# A minibinder against the chemotaxis protein CheW

Our starting design was an 85-residue minibinder that lay with its fourth strand against the target, the purine-binding chemotaxis protein CheW from an unclassified Nitrospirota bacterium. Every structure and every change in binding here was predicted, and none was measured.

The target: MPKKNQVVRFKIDKESFGIDIGKVHEIVIVPEITRVPDTPDFLEGIINLRGKIVSVIDLRKRLKFNGSHRDKKNRILVTEINNRVVGLIVDEVSEVLSIDISSIEPPPEMVNSVGVEYITGVGKLEDRIILLLDLEKVLNTEEIAGLGSNGNKEEFMGAAVNNR

The starting binder: MERTYTVPVLGRTLKAVVDDNGEIVSLMLYDEDGVPLAMRRPPPGGRVAYYLAELLRDVGLADYNVVVRYDRERREFTAEVRPLQ

This is the structural model for those sequences.
């Protein structure tokens, strides 16, 4: 049976987005965030996840939605972007669902023409429209480098798991 | 074909997704109202009970033992949470 893509569906404002669950290491309730001076506007700060420092970006600010929205429903998606582990603050996580790859349509022409390159597809499942994000396009290589060496994927994932 | 197991945990709901190879793909914890609270993706061969304990700690339930039984060949998953002694 063909494998379906599992997607973490989340919201920013009223819009539903999806990312491949394979790029999400964990979802956590937003802990105390330590601000780091002299960083890009979208960098909310860093968090300490069980002794590992992870940079956290405010996805609302990165995708240019209005203002900060702090709510008990806010979550951090601890994701992998270009071999870096980066936390993404989102308004809420809705579900994890399977999307048939054949049901993924290319983004509308208007989306491409306004330069929203991080939307790589539109998922339609029953009565829901989900904007599929390519995390590698949400932050460019220069921006990722600006996060420093925090959240190296190999340190976050490999050695700690095997020794527990 | 992936399978999903839904297990009650102290008034919350744990959903465990298991792949065709018998590996736990994800552990998602929901509150009483069905709102996602936290998720972990254990690496292959990772100790599921350890990651479930982390989830419980994330939501303030660190005072509990987790007894997990997972039969990889039968693809059967159960989890039971008990108070610490």
């Amino acid at each position: 049976m063909p494998k379906k893509n599992q997607v973490v569906r989340f919201k920013i404002d009223k819009e539903s987005f999806g990312i491949d669950i394979g790029k999400v290491h964990e979802i956590v309730i937003v802990p105390e965030i330590t601000r780091v001076p002299d960083t890009p506007d979208f960098l909310e700060g860093i968090i300490n996840l069980r002794g590992k420092i992870v940079s956290v970006i405010d996805l609302r600010k990165r995708l240019k939605f209005n203002g900060s929205h702090r709510d008990k429903k806010n979550r951090i998606l601890v994701t992998e972007i270009n071999n870096r582990v980066v936390g993404l603050i989102v308004d809420e996580v809705s579900e994890v669902l399977s999307i048939d790859i054949s049901s993924i349509e290319p983004p509308p022409e208007m989306v491409n023409s306004v330069g929203v390159e991080y939307i790589t597809g539109v998922g339609k499942l029953e009565d829901r429209i989900i904007l599929l994000l390519d995390l590698e396009k949400v932050l460019n290589t220069e921006e990722i480098a600006g996060l420093g060496s925090n959240g190296n994927k190999e340190e976050f994932m490999g050695a700690a798991v095997n020794n527990r | 074909m992936e399978r999903t197991y839904t297990v009650p945990v102290l008034g919350r709901t744990l959903k465990a997704v298991v792949d065709d190879n018998g590996e736990i793909v994800s552990l998602m914890l929901y509150d009483e109202d069905g709102v996602p609270l936290a998720m972990r993706r254990p690496p292959p061969g990772g100790r599921v009970a350890y990651y479930l304990a982390e989830l419980l700690r994330d939501v303030g339930l660190a005072d509990y033992n987790v007894v997990v039984r997972y039969d990889r060949e039968r693809r059967e998953f159960t989890a039971e949470v008990r108070p610490l002694q």

On that strand, Met39 paired its backbone with target Ile27, while Arg40 formed a salt bridge with target Glu26. Just before them, the backbone of Pro36 and Leu37 hydrogen-bonded to target Arg75, and just after, Arg41 reached the backbone of target Ile21 and Val24. Farther out, binder Glu2 hydrogen-bonded to target Gln6, and Glu54, on the binder's helix, made a salt bridge with target Arg50.

A script chose the mutations, all in the binder. Each variant was built on the best design so far, which I will call the reference, and compared with it.

## The pairing strand and its surroundings

We begin with Met39 to Ile. Besides pairing its backbone, the methionine rested against target Glu26 and Ile27.

This variant ranked far worse, and Met39 stayed. The binder could no longer be placed on the target with confidence, so we have no new contacts to inspect. Isoleucine is also hydrophobic, but it branches next to the backbone and may not have fitted where the slender, flexible methionine did.

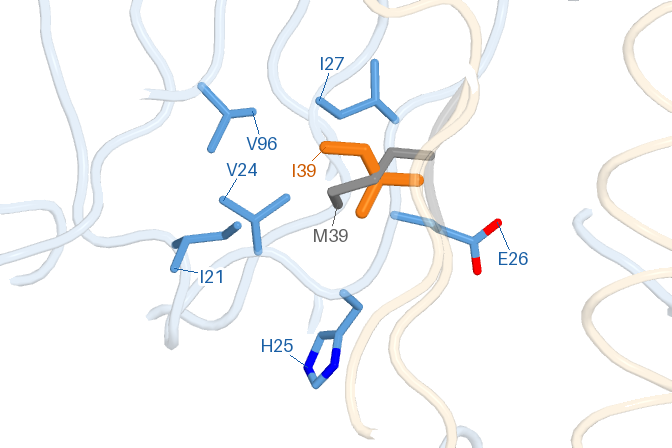
Met39 to Ile, with the old side chain in gray, the new one in orange, and target Ile21, Val24, His25, Glu26, Ile27 and Val96 in blue. These views use one predicted model apiece and draw its polar contacts as dashes; the text counts only contacts that most of the models share.

Asn65 to Asp changed a residue on the fifth strand that had no lasting contact with the target.

The mutation was computed to be favorable and entered the reference. Asp65 did not engage the target either, but binder Asp58 no longer sat close to target Glu26. Separating those negative charges could have helped, although the link to position 65 would be indirect.

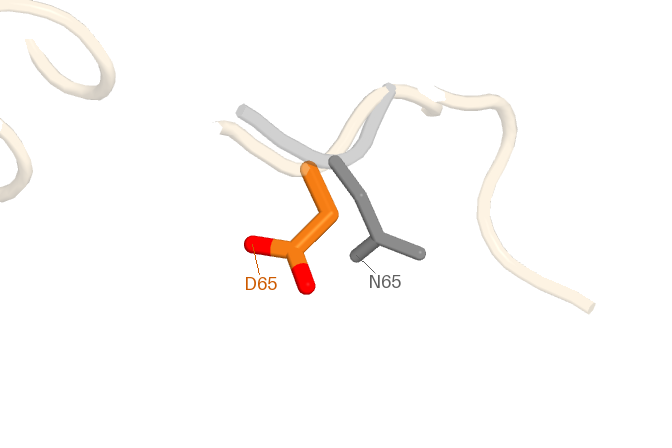
Asn65 to Asp, with no target residue near enough to draw.

Pro36 to Ala lay in the loop leading into the pairing strand. The proline touched target Val93 and Ser94, and its backbone bonded to target Arg75.

The variant ranked better, so Ala36 was carried forward. It kept the contacts with target Arg75 and Val93 and let go of Ser94. Meanwhile, binder Val25 met target Ile21, binder Tyr30 hydrogen-bonded to the backbone of target Ser94, and binder Val35 leaned on target Lys73. Removing the rigid ring may have let this whole face settle more closely.

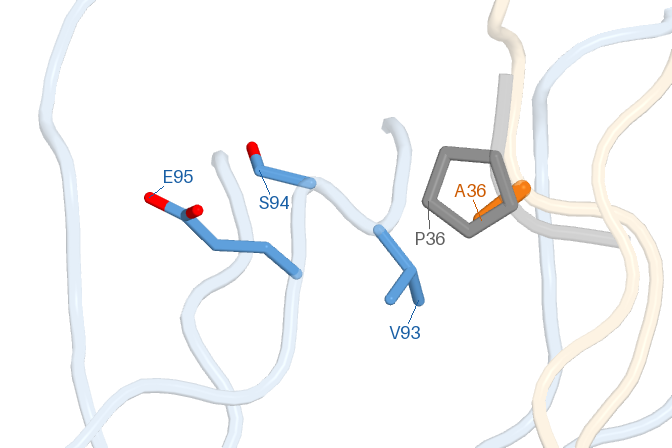
Pro36 to Ala, beside target Val93, Ser94 and Glu95.

## The outer loops and the helix

One variant combined Asp19 to Asn, in a loop, with Val48 to Pro, in the helix. Neither original residue was in regular touch with the target.

Together they were computed to be strongly unfavorable, and the reference stood. The new residues also stayed off the target, yet the contacts just gained by binder Val25, Tyr30 and Val35 disappeared. Instead, binder Met28 met target Ile27, Tyr30 lay against target Glu95, and Ala36 paired its backbone with target Val93. The mutations seem to have altered the fit from a distance.

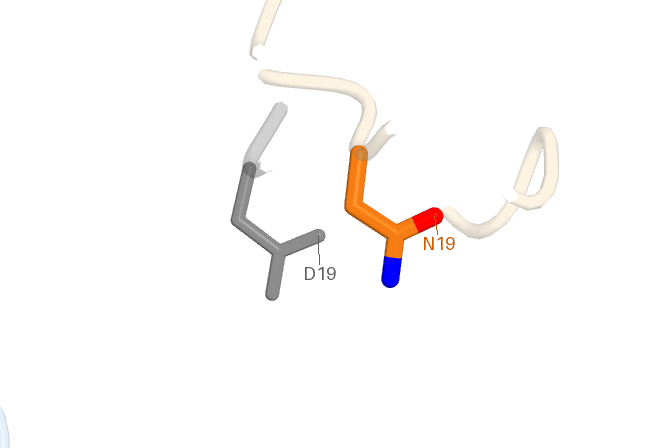
Asp19 to Asn, with no target residue within drawing range.

Next came Glu2 to Ala together with Tyr50 to Gln. Glu2, near the binder's amino terminus, hydrogen-bonded to target Gln6, and Tyr50, in the helix, rested on target Asn163.

This pair ranked better, and both joined the reference. Ala2 only grazed target Gln6 and Ser98, and Gln50 had no consistent partner. The contacts do not explain the gain, and this variant alone cannot assign it to either mutation.

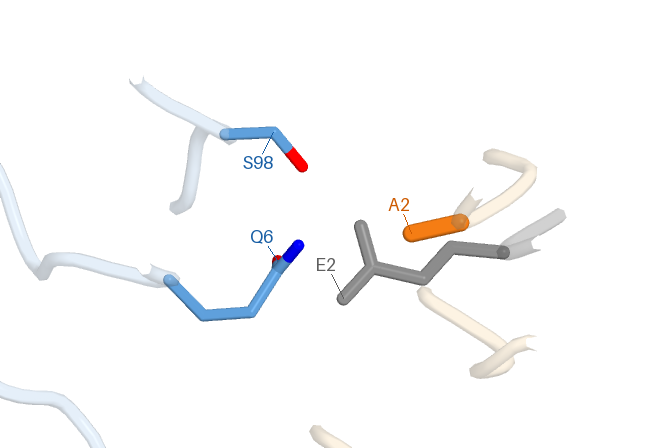
Glu2 to Ala, shown with target Gln6 and Ser98.

Asp19 to Asn was then tried alone, removing a charge from a loop position that still had no steady partner on the target.

It ranked far worse and was set aside. Asn19 made no lasting contact, but binder Val17 lost target Val96, and binder Val25 lost target Ile21. Binder Met28 moved from target Val93 to Val96, while Ala36 paired its backbone with target Val93. The effect was apparently indirect, perhaps through the shape of the loop between Val17 and Val25.

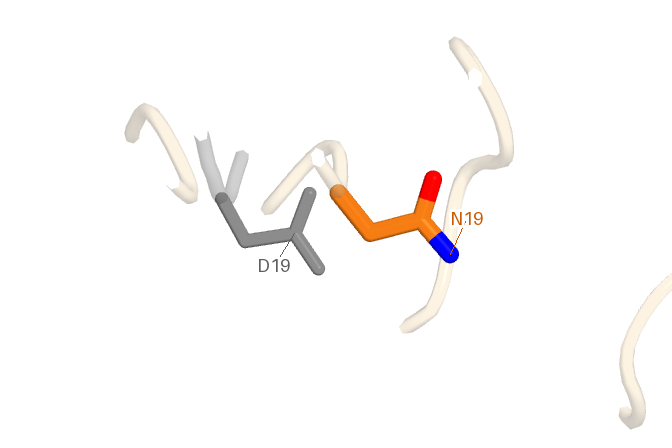
Asp19 to Asn, with no target residue close enough to appear.

## The third strand

Tyr30 to Ala removed the aromatic side chain that hydrogen-bonded to the backbone of target Ser94.

The change was computed to be highly unfavorable, so the tyrosine remained. Ala30 had no steady hold on the target. Binder Met28 lost target Val93, Val35 traded target Lys73 for Glu92, and Ala36 gained the backbone bond to target Val93. Tyrosine probably suited this position because its ring carried a hydroxyl all the way to the target's backbone.

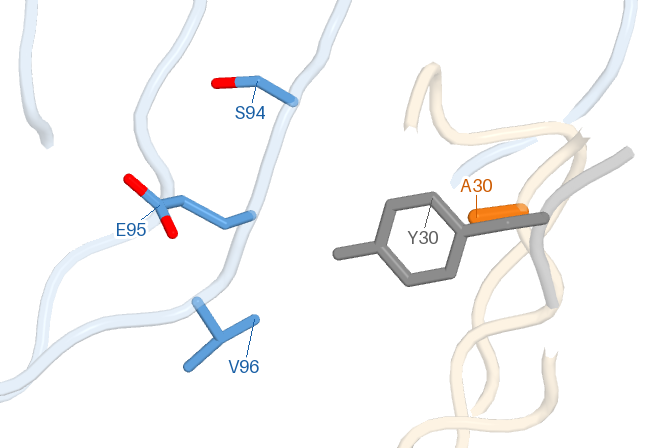
Tyr30 to Ala, facing target Ser94, Glu95 and Val96.

Val25 to Thr exchanged a methyl group for a hydroxyl in a side chain that sat against target Ile21.

The variant ranked far worse and was dropped. Thr25 lost that contact, binder Val17 left target Val96, and Tyr30 lost its bond to target Ser94. Binder Met28 again slid from target Val93 to Val96. Since threonine and valine are nearly the same shape, the likely problem was a polar group facing a hydrophobic partner.

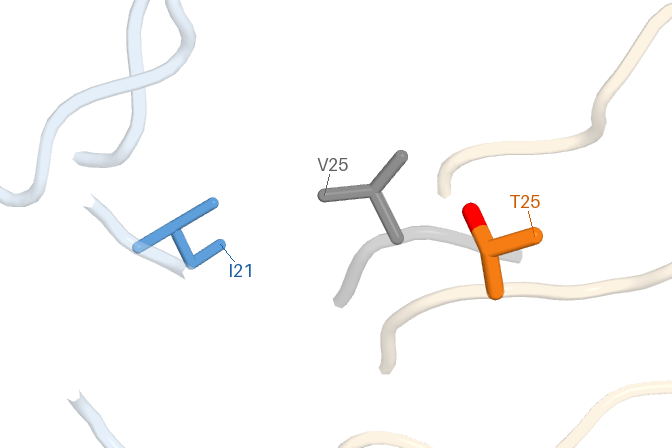
Val25 to Thr, next to target Ile21.

Next door, Ser26 to Thr added a methyl group to a residue that only brushed target Ile21 and Val96.

This ranked worse, leaving Ser26 in place. Thr26 skimmed target Ile21 alone. Binder Lys15 gained a bond to the backbone of target Val96, Met28 shifted there from target Val93, and Tyr30 met target Glu95, but binder Val17 and Val25 lost their hydrophobic partners. The extra branch may have nudged the sheet out of its closer fit.

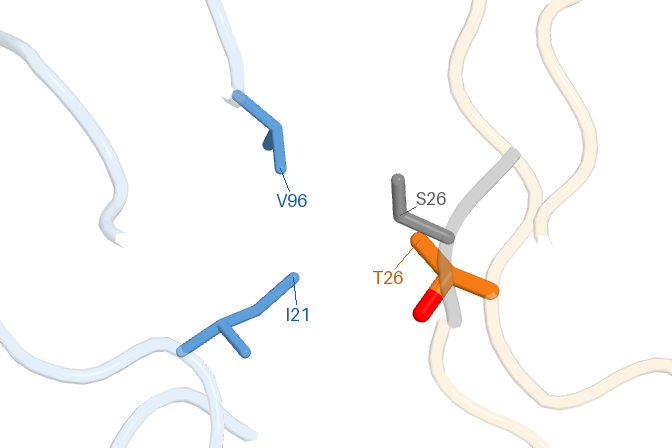
Ser26 to Thr, with target Ile21 and Val96.

## The loops flanking the pairing strand

Arg41 to Phe put an aromatic ring where the arginine had lain against target Ile21 and hydrogen-bonded to the backbone of target Ile21 and Val24.

It was computed to be very unfavorable, and Arg41 was retained. Phe41 touched target Ile21, Val24, His25, Glu26, Ile27 and Val96, but the binder shifted, pulling its Val17, Val25 and Met28 from their previous partners. A phenyl ring cannot replace arginine's hydrogen bonds, and making room for it probably cost more than the new packing returned.

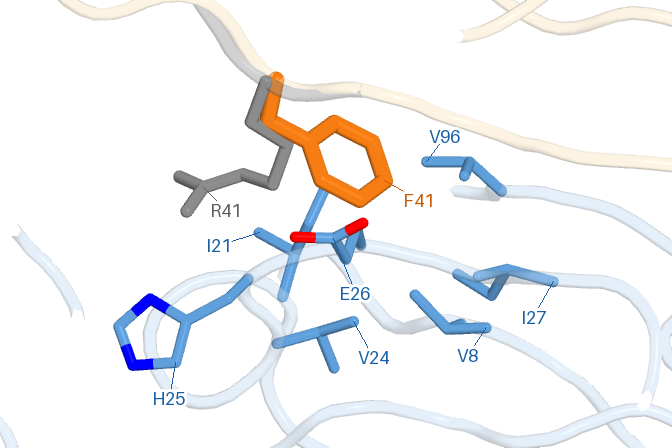
Arg41 to Phe, among target Val8, Ile21, Val24, His25, Glu26, Ile27 and Val96.

At the strand's other end came Ala36 to Trp. The alanine touched target Val93 and held target Arg75 through its backbone.

The tryptophan variant ranked worse and was not kept. Trp36 preserved the bond and spread across target Val8, Ile27 and Val93 through Val96. The binder moved, gaining contacts that included a backbone pairing of Arg41 with target His25, while its Val17, Val25 and Met28 again lost their partners. Here too, a large side chain seems to have gained local contact at the expense of the wider fit.

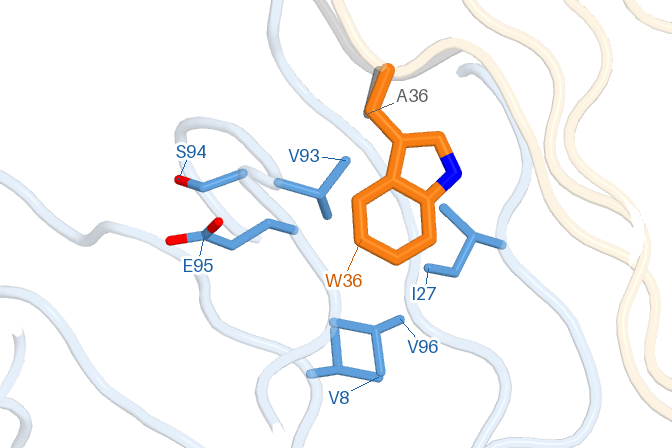
Ala36 to Trp, with target Val8, Ile27, Val93, Ser94, Glu95 and Val96.

## The periphery and the patch around target Ile21

Asp19 to Asn and Val48 to Pro came up together again, now on a reference carrying Ala2 and Gln50. As before, neither old residue had a regular target contact.

This time the pair ranked better and became part of the reference. Neither Asn19 nor Pro48 engaged the target, and the contacts offer no explanation. Asn19 alone had ranked far worse on this same reference, so Pro48 made the difference in its company, though it was never tested alone. The reversal from the pair's earlier result could reflect the changed background or variability in the predictions.

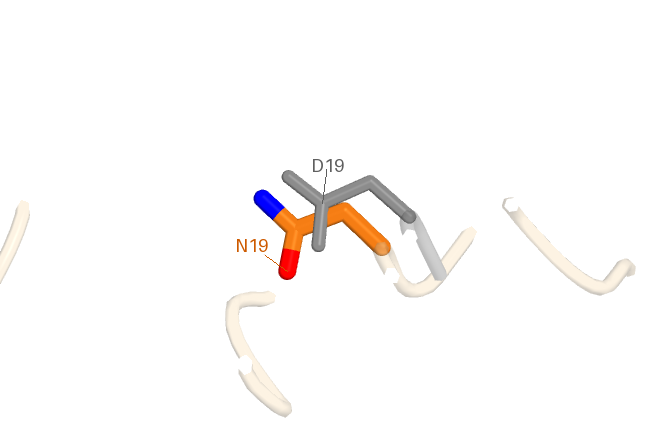
Asp19 to Asn, with no target residue near enough to show.

Val25 to Thr was also repeated on the updated reference, where the valine still lay against target Ile21.

Once more it was computed to be strongly unfavorable, and Val25 stayed. Thr25 lost hold of target Ile21, this time with no other contacts changing. That strengthened the inference that this hydrophobic contact mattered in itself.

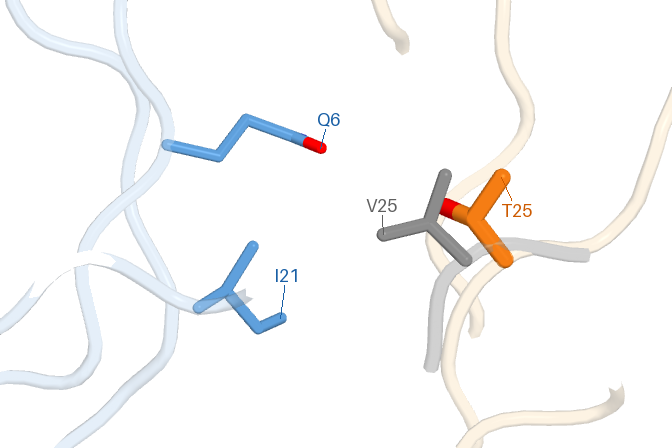
Val25 to Thr, near target Gln6 and Ile21.

Gln50 to Tyr restored the original helix residue, replacing a glutamine that had no consistent target partner.

The variant ranked about level with the reference, which kept Gln50. Tyr50 again rested on target Asn163, apparently to little effect. This hints that Ala2 drove the earlier paired gain, although the background had since changed.

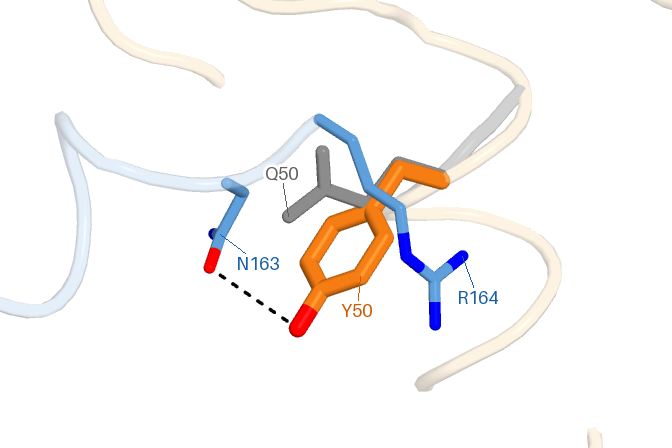
Gln50 to Tyr, beside target Asn163 and Arg164.

Another reversion, Ala2 to Glu, came with Arg72 to Pro. The alanine lightly touched target Gln6, while Arg72 sat in a loop with no lasting target contact.

The combination ranked far worse, and neither mutation was adopted. No reliable arrangement of the complex emerged. The glutamate may have been unwelcome, or the proline may have strained its loop, but we cannot separate the two.

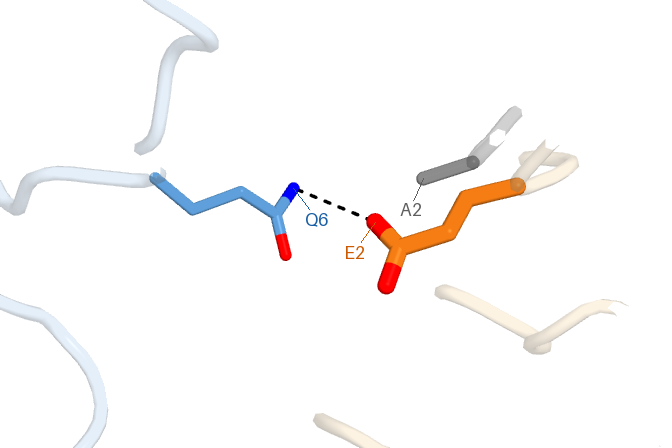
Ala2 to Glu, shown with target Gln6.

Glu76 to Thr changed a residue on the sixth strand that did not steadily engage the target.

It was computed to be favorable and gave a new reference. Thr76 stayed off the target as well, but binder Val25 gained contact with target Gln6. Threonine is well suited to strands and may have steadied the binder's sheet.

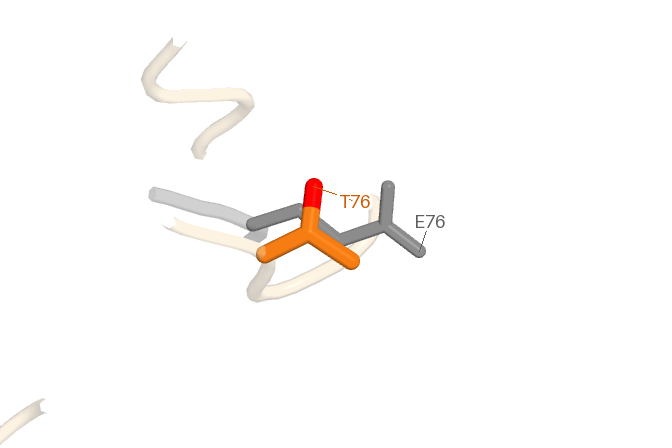
Glu76 to Thr, with no target residue close enough to draw.

## The whole interface

That variant was the best overall, and it ranked far better than the start, with a confidently predicted interface. It carried Glu2 to Ala, Asp19 to Asn, Pro36 to Ala, Val48 to Pro, Tyr50 to Gln, Asn65 to Asp and Glu76 to Thr.

The final binder: MARTYTVPVLGRTLKAVVNDNGEIVSLMLYDEDGVALAMRRPPPGGRPAQYLAELLRDVGLADYDVVVRYDRERRTFTAEVRPLQ

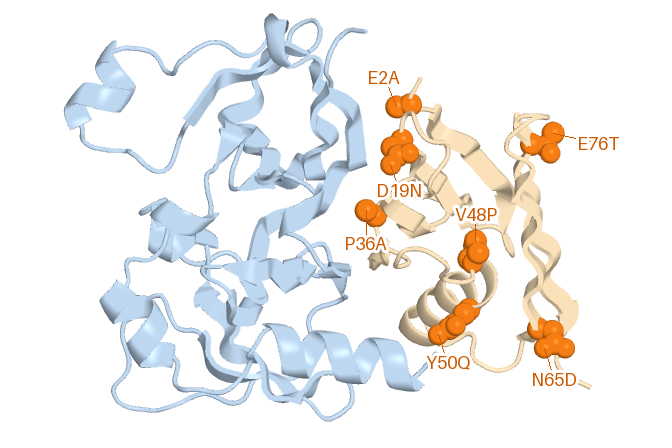
The final complex, with the target in pale blue, the binder in pale orange, and side chains that differ from the start as orange spheres.

So what did this target want? The predictions favored a binder strand paired with target Ile27, with flexible methionine preferred to branched isoleucine at position 39. In the final model, binder Arg40 kept its salt bridge to target Glu26, though it was never varied, and the backbone at binder positions 36 and 37 held target Arg75. Small alanine was preferred at 36. Arginine was preferred to phenylalanine at 41, even though it finally retained only its packing against target Ile21.

Across the binder's sheet, the predictions favored hydrophobic Val25 against target Ile21, a small serine at 26, and Tyr30 reaching the backbone of target Ser94. Binder Val17, Met28 and Val35, all untested, completed that face against target Val96, Val93 and Lys73, respectively. Binder Gln50 reached target Asn163 and Arg164 in the final model, but tyrosine had done about as well there.

The things to avoid, by these predictions, were a polar group at binder position 25, a shortened side chain at 30, added branching at 26 or 39, and bulky aromatics at 36 or 41 that displaced the rest of the interface. Mutations away from the interface mattered too, but one favored on a given background could not be assumed to help on another.